# Binding a PqqD Family Protein with a Nanobody: Reading the Interface Side Chain by Side Chain

The target was a PqqD family protein from Actinomycetes, and the sequence shown may be one domain of it. PqqD proteins are best known for their part in making the redox cofactor PQQ.

Target sequence: MTMPYKLGQQFKFTQTEGGGVLLDLTKGEYWQLNELGALLVDRLSGGGLPRDVVEELAAAYPDSADRVDGDVRRLLDQLMGIGAIDHE

The binder was a nanobody, a single antibody domain that reaches its target mainly through three loops, CDR1, CDR2 and CDR3. Residues are numbered sequentially along each chain, not by an antibody scheme.

Starting design: QVQLVESGGGLVQAGGSLRLSCAASGRTSSIDAIGWFRQAPGKEREFVAAIILSVDLTYYADSVKGRFTISRDNAKNTVYLQMNSLKPEDTAVYYCAAAGKGDSGYISRNSFDYWGQGTQVTVSS

Predicted complex (target, then binder):
Amino acid sequence: MTMPYKLGQQFKFTQTEGGGVLLDLTKGEYWQLNELGALLVDRLSGGGLPRDVVEELAAAYPDSADRVDGDVRRLLDQLMGIGAIDHE
Amino acid sequence: QVQLVESGGGLVQAGGSLRLSCAASGRTSSIDAIGWFRQAPGKEREFVAAIILSVDLTYYADSVKGRFTISRDNAKNTVYLQMNSLKPEDTAVYYCAAAGKGDSGYISRNSFDYWGQGTQVTVSS
Repeated sequence: MTMPYKLGQQFKFTQTEGGGVLLDLTKGEYWQLNELGALLVDRLSGGGLPRDVVEELAAAYPDSADRVDGDVRRLLDQLMGIGAIDHE
Repeated sequence: QVQLVESGGGLVQAGGSLRLSCAASGRTSSIDAIGWFRQAPGKEREFVAAIILSVDLTYYADSVKGRFTISRDNAKNTVYLQMNSLKPEDTAVYYCAAAGKGDSGYISRNSFDYWGQGTQVTVSS
């Protein structure tokens, strides 16, 4: 089943007013996240499960609720693919 | 097109200081971040410091944190790296690099695609 996620050791996540920044301190590559992306990274790094994040986003953004599950899955795949988050 | 020119390198004794400059020209409005990287002989290029202009955030590699400071002068399109308490292991060619703005979406990757020619920093013991 799912285990808590953690931020990759070389990554630094910084929240911003409009979202967030992930930076790889080893290679210097970085990614900007919008508000939804930053929320996902924050919740997963704090031990939240993707399902809980989907529920939170669907409640916060009812006009987009039917897209939220797909968007979270895609973003999770992207974050895992770059190594920014991983299962503990 | 973005062009980057580094300056300020040189020879300095351990414990000394240098200030590197990175002057940007061309389509500078397309720049989202300026970073400093370094490469010692026989080693891979490594990240040193960056400033992300859109959110005014600075980052430092652990090996230089507390000793190096990145800053900018928007009027001159120039980014600086103040290097204090220099050590022989800081000896390298220092490159400045620029990243353009990324795509929109939940996550957008920003790559350092523009590079200067480098400036040599040599720290003698």

The structures and the binding effects described here were all computed, not measured, and could be wrong.

In the starting model, the nanobody lay against the target's strands and reached one of its helices. In CDR1, D32 hydrogen bonded to target Y30, and A33 sat against the same tyrosine. In CDR2, I52, V55, L57 and Y59 covered target residues K12, T14, T16, V21, L23 and Y30, while S54 hydrogen bonded to target Q32. The framework residues F37 and F47 rested near target G28, with F47 also touching target L23 and L25.

CDR3 did the most varied work. Its backbone paired with the target strand at N34, Q32 and Y30. I107 entered a greasy patch formed by target W31, L33 and L75, beside Q78, and R109 formed a salt bridge with target E29. Each mutant below was compared with the baseline, meaning the best design up to that point.

## 1. G105N

This mutation replaced G105 in CDR3, whose backbone hydrogen bonded to target N34. Glycine has no side chain, so asparagine added a small polar one.

The mutant is predicted to diminish binding, and the starting design remained the baseline. The model did not settle on a position for N105, so its contacts cannot be described. The added bulk may have been unwelcome so close to the target strand.

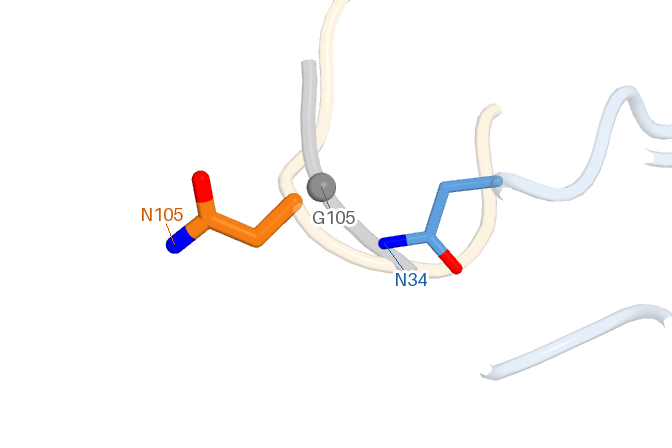
Close-up of G105N, with the old side chain in gray, the new one in orange and target residue N34 in blue. Dashes in these pictures mark polar contacts in a single prediction; the discussion ignores those that don't recur across predictions.

## 2. D32E and I52L

Two mutations came together. D32 in CDR1 hydrogen bonded to target Y30, and glutamate kept its charge on a longer side chain. I52 in CDR2 touched target V21 and Y30, and leucine kept its greasy character in a different shape.

Predicted binding was greatly reduced, so the baseline stood. Neither new side chain was placed reliably. Both swaps preserved the general chemistry, so size or shape may have mattered, but the pair cannot show which mutation did the harm.

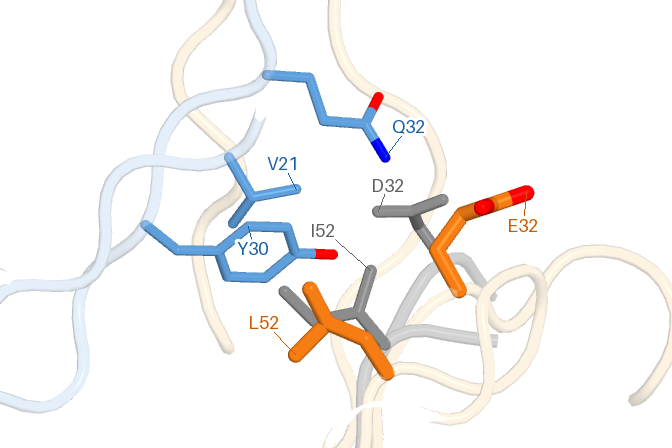
Close-up of I52L and D32E, with target residues V21, Y30 and Q32.

## 3. Y59F and R109I

Y59 in CDR2 covered target K12, V21 and L23 and hydrogen bonded to target T14; phenylalanine kept the ring but lost the hydroxyl. R109 in CDR3 paired its charge with target E29 and rested on target W31; isoleucine carried no charge.

The double mutant is expected to hurt binding, and the baseline was kept. No dependable position emerged for either residue. The loss of a positive charge facing E29 is one likely cause, though the missing hydroxyl at 59 could also have contributed.

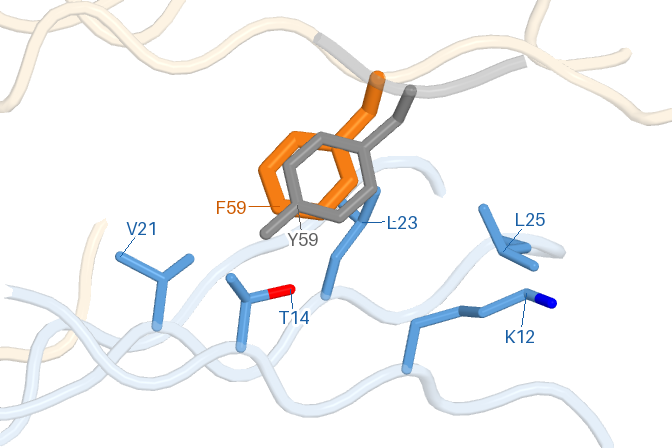
Close-up of Y59F, with target residues K12, T14, V21, L23 and L25.

## 4. D32T and L57G

Here D32, the hydrogen-bonding partner of target Y30, became threonine, which is polar but uncharged. L57 in CDR2, which touched target T14, became glycine and so lost its whole side chain.

This mutant is predicted to weaken binding by a large margin; the baseline did not change. The new contacts could not be resolved. Lost charge at 32 and lost greasy surface at 57 are both plausible reasons, and the trial does not separate them.

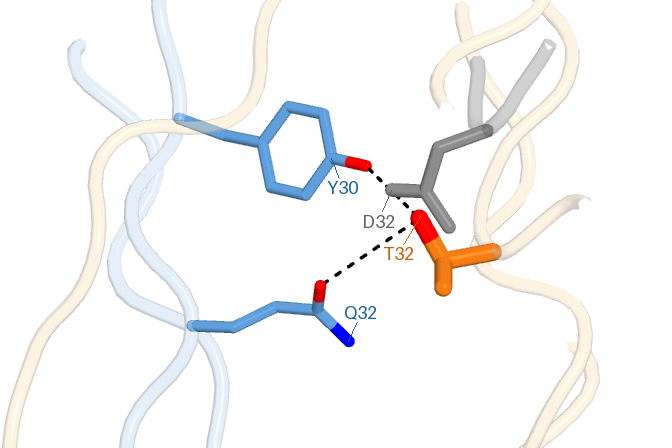
Close-up of D32T, with target residues Y30 and Q32.

## 5. D32L and S108T

D32 was changed again, this time to leucine, which is greasy and cannot replace the hydrogen bond to target Y30. In CDR3, S108 became threonine. S108 met target Q32 through a backbone-to-backbone hydrogen bond.

Binding is predicted to be far weaker, and the starting design was still the baseline. The model left both new residues without a clear pose. Losing a charged, polar group at 32 may explain part of the drop, but the effect of the bulkier residue at 108 is unknown.

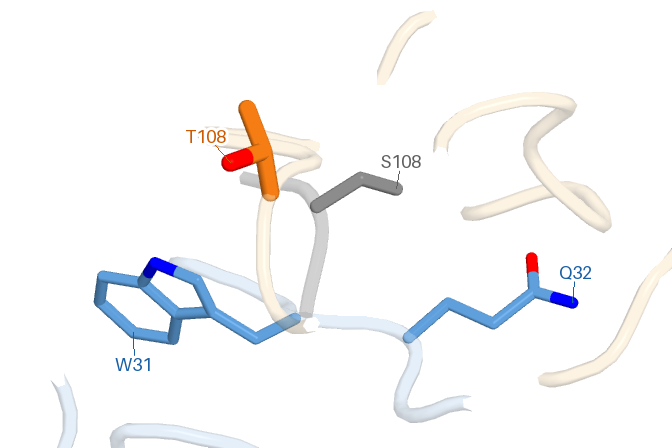
Close-up of S108T, with target residues W31 and Q32.

## 6. D32A and I107L

Alanine at 32 removed the group that hydrogen bonded to target Y30. In CDR3, I107 touched target W31, L33, L75 and Q78, and leucine offered similar greasiness in another shape.

A large loss in predicted binding followed, leaving the baseline in place. Neither replacement had a trustworthy position. The missing polar group at 32 is a reasonable suspect, yet a poorer fit at 107 could be equally responsible.

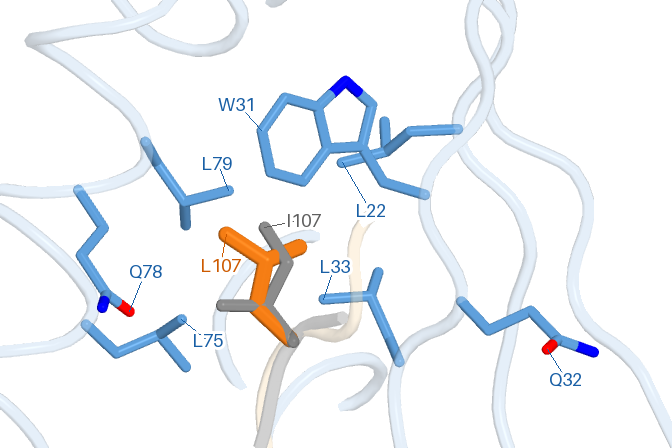
Close-up of I107L, with target residues L22, W31, Q32, L33, L75, Q78 and L79.

## 7. Y106V

Y106 in CDR3 had many contacts. Its backbone paired with that of target N34, and its side chain lay against target N34, L36, D71 and L75 and hydrogen bonded to D71. Valine was much smaller and had no hydroxyl.

Predicted binding was improved, and this mutant became the new baseline. V106 kept the backbone pairing with N34 and the contact with L75, but lost the others. The contact list therefore does not explain the gain; it shows only that the tyrosine's extra contacts were not essential in the prediction.

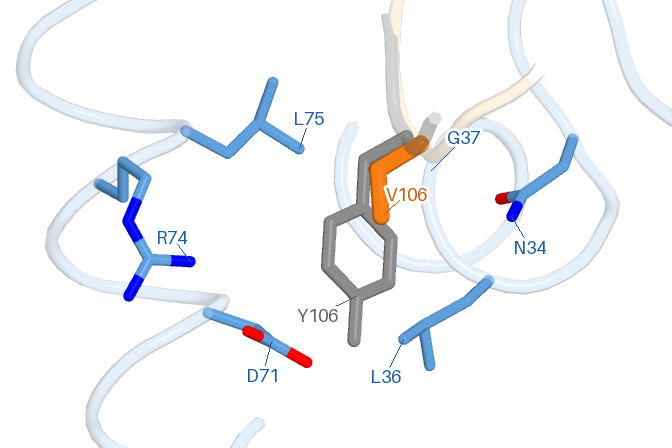
Close-up of Y106V, with target residues N34, L36, G37, D71, R74 and L75.

## 8. G105Y and N110T

With V106 now in place, G105 became tyrosine, a large aromatic residue, beside the backbone hydrogen bond to target N34. N110 in CDR3, which touched target Y30 and paired with it backbone to backbone, became threonine.

The pair is predicted to diminish binding severely, so the V106 design remained the baseline. No reliable contacts could be read for either residue. A bulky ring where there had been no side chain is a likely problem, but threonine at 110 may have added to it.

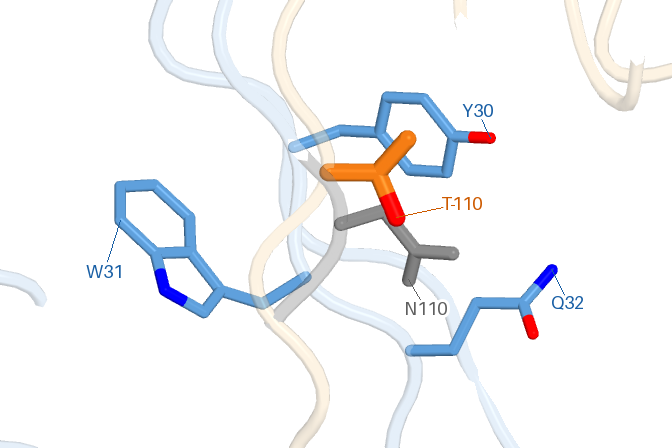
Close-up of N110T, with target residues Y30, W31 and Q32.

## 9. Y59E

Y59 lay over target K12, V21 and L23 and hydrogen bonded to target T14. Glutamate exchanged the aromatic ring for a negative charge, near the positive charge of K12.

The mutant is expected to hurt binding, and the baseline held. E59 did form a salt bridge with K12 and still touched K12 and L23, but the contacts with V21 and T14 disappeared. The backbone hydrogen bond from G105 to target N34 was also lost. One new charge pair probably did not repay the loss of the broad aromatic surface.

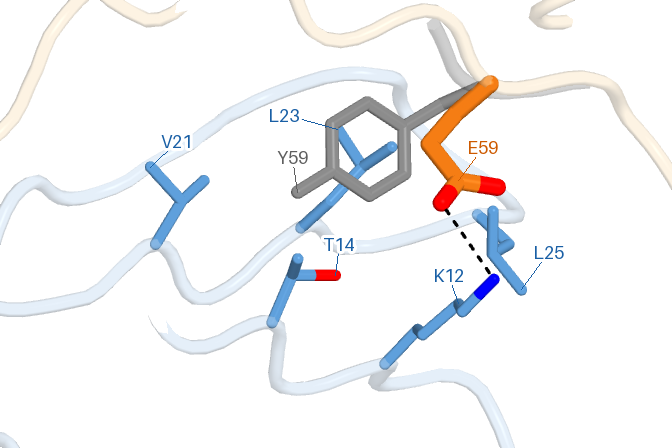
Close-up of Y59E, with target residues K12, T14, V21, L23 and L25.

## 10. G105L

Leucine replaced G105, whose backbone hydrogen bonded to target N34. It added a medium-sized greasy side chain, and no other mutation accompanied it.

Predicted binding was reduced by a large amount, and the baseline was unchanged. L105 had no well-defined position. As with asparagine, the simplest inference is that this spot has little room for a side chain.

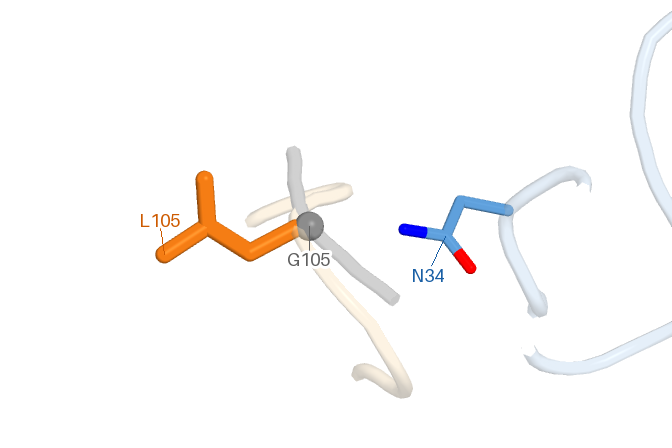
Close-up of G105L, with target residue N34.

## 11. A99P and V106K

A99 in CDR3 rested on target Y30 and became proline. V106 touched target L75 and paired with target N34 through its backbone; lysine made this side chain long and positively charged.

This combination is predicted to weaken binding greatly, so V106 stayed in the baseline. The model gave no firm placement for P99 or K106. A charge in place of a greasy side chain beside L75 may have been costly, but the proline cannot be cleared of blame.

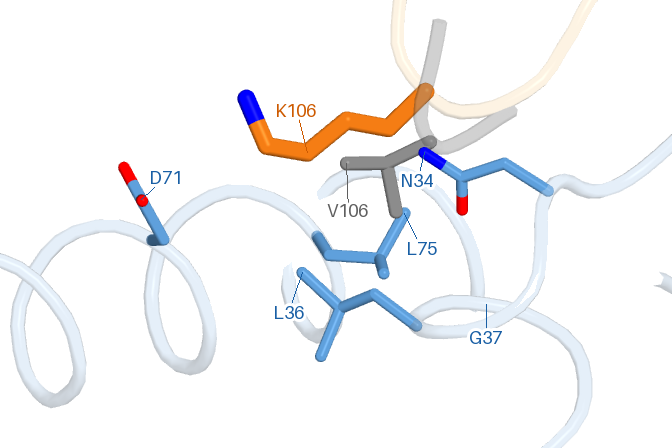
Close-up of V106K, with target residues N34, L36, G37, D71 and L75.

## 12. S54G and G105K

S54 in CDR2 hydrogen bonded to target Q32, and glycine removed its side chain. G105, with its backbone hydrogen bond to target N34, became lysine, which is long and charged.

Binding is predicted to fall sharply, and the baseline carried on as before. Neither residue's new surroundings could be determined. Bulk at 105 is again a fair suspect, with the lost polar group at 54 a possible second cause.

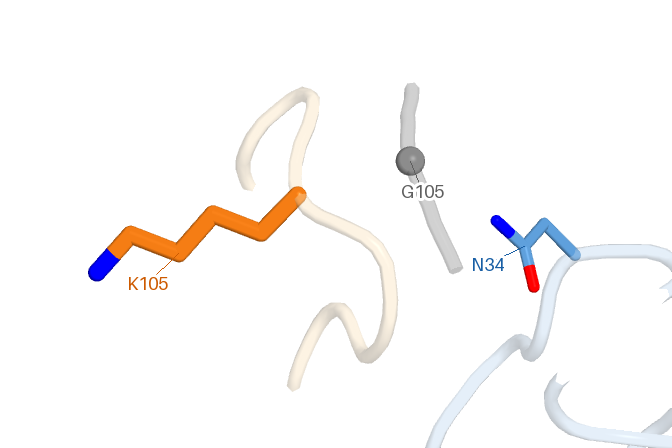
Close-up of G105K, with target residue N34.

## 13. I107T

In the baseline, I107 touched target W31, L33 and L75. Threonine is smaller and more polar, and this time position 107 was changed alone.

The mutation is predicted to weaken binding by a wide margin; the baseline kept I107. T107 still touched L33 and gained a hydrogen bond to target Q78, but lost W31 and L75. The G105 backbone hydrogen bond to N34 vanished as well. A polar contact was probably a poor trade for greasy surface in this patch.

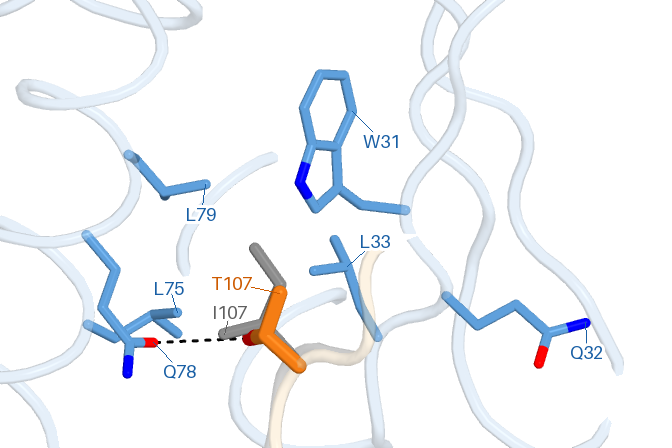
Close-up of I107T, with target residues W31, Q32, L33, L75, Q78 and L79.

## 14. L57R and S108A

L57 touched target T14 and V21 in the baseline, and arginine introduced a long, charged side chain. S108 paired with target Q32 through its backbone, and alanine removed only its small hydroxyl.

The double mutant is expected to hurt binding, so neither mutation was adopted. R57 kept T14 but lost V21, while A108 kept its backbone pairing. Nearby, V55 gained V21, Y59 lost it, and N110 gained a hydrogen bond to target Y30. Arginine's charge may suit the area near V21 poorly, though the two mutations were not tested apart.

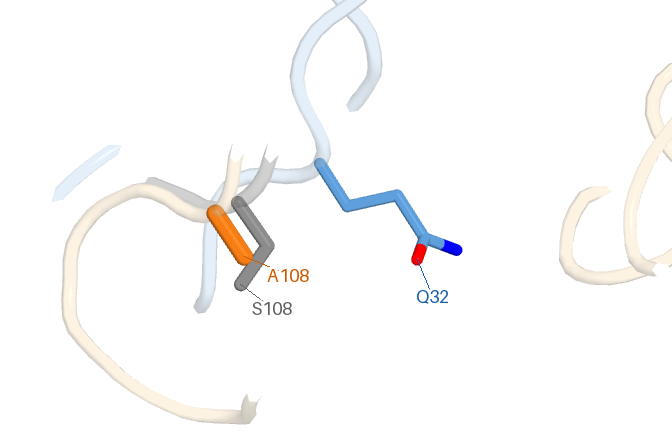
Close-up of S108A, with target residue Q32.

## 15. I52V and S54Y

I52 touched target V21 and Y30, and valine shortened it slightly. S54 hydrogen bonded to target Q32, and tyrosine replaced this small residue with a large aromatic one.

Predicted binding was again much reduced, and the baseline survived. Both new side chains lacked a confident placement. The large change in size at 54 may have disturbed the fit, but the smaller change at 52 could also have mattered.

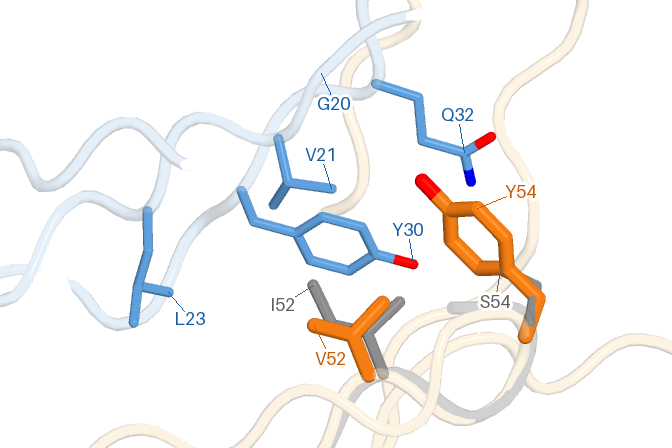
Close-up of I52V and S54Y, with target residues G20, V21, L23, Y30 and Q32.

## 16. D32E and R109D

D32 now hydrogen bonded to both target Y30 and Q32, and it became the longer glutamate. R109, which formed a salt bridge with target E29 and rested on target W31, became aspartate, reversing its charge.

The pair is predicted to diminish binding strongly, and the baseline was retained. Its new contacts remained unresolved. A negative residue facing the negative E29 would be expected to repel it, although the change at 32 came along too.

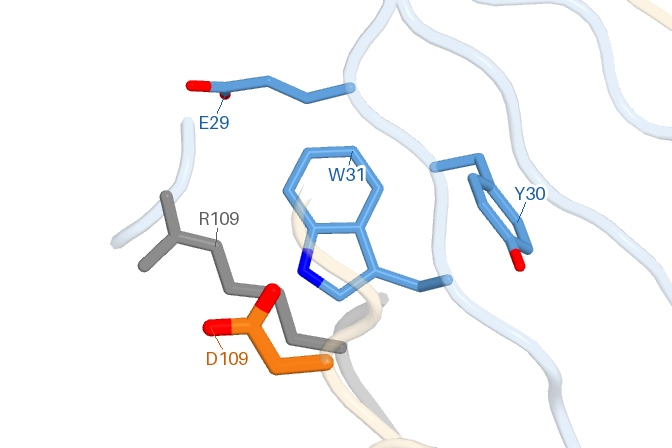
Close-up of R109D, with target residues E29, Y30 and W31.

## 17. R109K and F112Y

R109 again gave up its place, this time to lysine, which kept the positive charge that met target E29. F112 in CDR3 touched target G28 and Y30, and tyrosine added a hydroxyl to its ring.

Together the mutations are predicted to boost binding, and this mutant became the new baseline. K109 kept the salt bridge and the contact with W31. The side chain of Y112 hydrogen bonded to the backbone of G28 and still touched Y30. F47 gained target K27, while D32 lost its hydrogen bond to Q32. The retained charge and the added polar group both fit the result, but their shares cannot be divided.

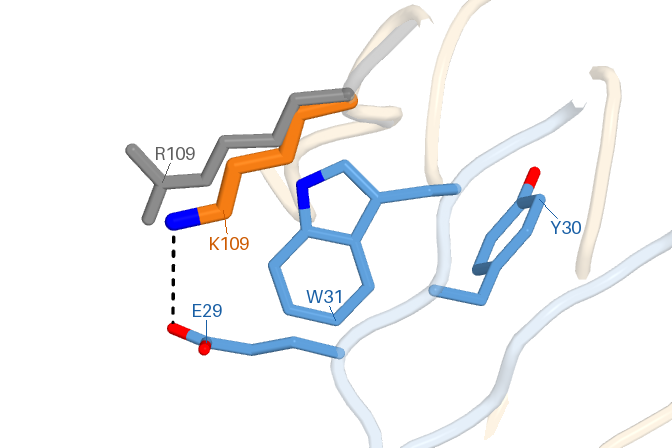
Close-up of R109K, with target residues E29, Y30 and W31.

## 18. N110Y

N110 touched target Y30 and paired with it through the backbone. Tyrosine offered a much larger, aromatic side chain at the same place.

Predicted binding was essentially unchanged, so the baseline kept N110. Y110 retained the Y30 contacts and added target Q32. D32 regained its hydrogen bond to Q32, and S111 gained one to target E29. Against that, K109 lost its packing against E29, and Y112 lost Y30. These gains and losses may roughly have cancelled.

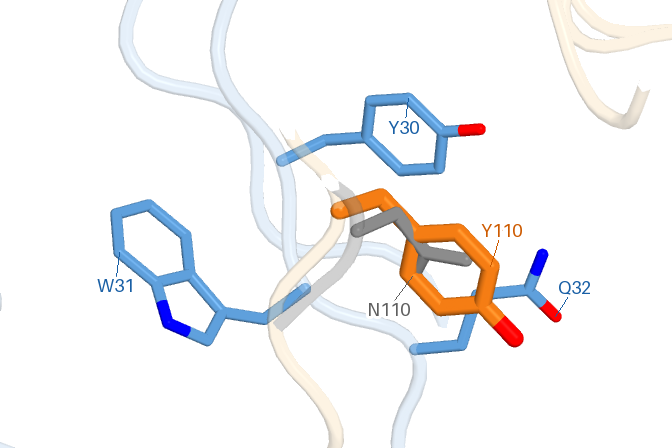
Close-up of N110Y, with target residues Y30, W31 and Q32.

## 19. S108P and N110Y

The same N110Y mutation was now joined by S108P. S108 paired with target Q32 backbone to backbone, and N110 did so with target Y30 while also touching it.

The pair is predicted to strengthen binding, and it replaced the baseline. P108 and Y110 both kept their backbone pairings, and Y110 again touched Y30 and Q32. D32 and S111 made the same added hydrogen bonds as in the previous mutant, and I107 gained target L79. Yet A99 lost Y30, and V106 lost both its contacts. Since N110Y alone made little difference, the gain seems to depend on proline at 108, for reasons the contacts do not make clear.

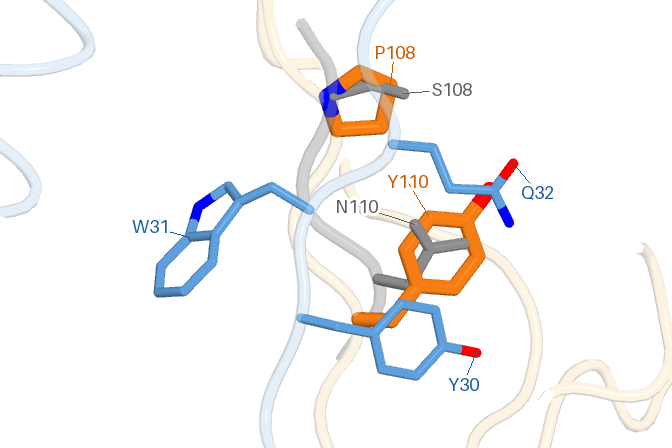
Close-up of N110Y and S108P, with target residues Y30, W31 and Q32.

## The best design

The last mutant was the overall best, and it is predicted to bind far better than the starting design. It carried Y106V, S108P, R109K, N110Y and F112Y, all in CDR3.

Final design: QVQLVESGGGLVQAGGSLRLSCAASGRTSSIDAIGWFRQAPGKEREFVAAIILSVDLTYYADSVKGRFTISRDNAKNTVYLQMNSLKPEDTAVYYCAAAGKGDSGVIPKYSYDYWGQGTQVTVSS

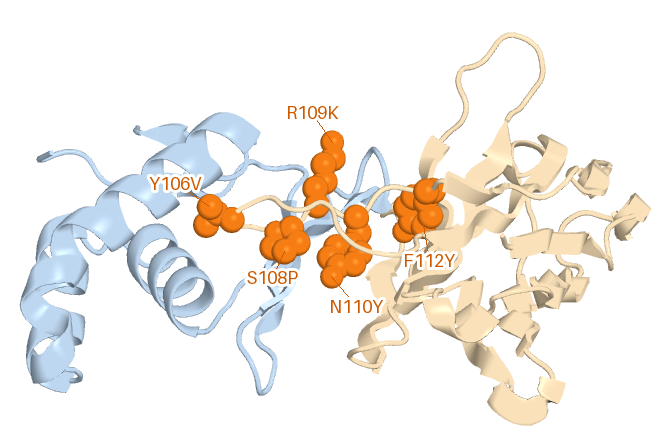
The whole final complex, with the target in pale blue, the binder in pale orange and the side chains that differ from the start as orange spheres.

## What this target wants from a binder

The predictions favor a greasy residue at 107, set against target W31, L33 and the helix residues L75, L79 and I82. Threonine alone was costly there. Leucine also fared badly, but only alongside a change at 32, so the case for isoleucine's exact shape is weaker.

At 109, they favor a positive charge facing target E29. Lysine appeared in an improved pair, while isoleucine and aspartate appeared in losing ones. At 112, tyrosine is a promising choice because it can hydrogen bond to the backbone of target G28, but it was tested only together with lysine at 109.

Position 105 is best left as glycine: asparagine and leucine each hurt alone, and tyrosine and lysine appeared in losing pairs. At 59, tyrosine's broad ring and hydroxyl suit the surface around target K12, T14, V21 and L23. Glutamate was worse alone, even with a new salt bridge.

Aspartate at 32 is worth keeping for its hydrogen bonds to target Y30 and Q32. Every replacement lost, though always with a partner mutation. The same caution applies to keeping I52, S54 and L57, which were never changed alone.

The remaining CDR3 positions are less intuitive. Valine was favored over tyrosine at 106 despite making fewer contacts, and lysine there lost in a pair. Proline at 108 appeared helpful beside Y110, whereas tyrosine at 110 was roughly neutral by itself. Overall, the predictions favor protecting the greasy patch and the charge pairing with E29, and avoiding side chains at 105. They also warn against judging a mutation by its number of contacts alone.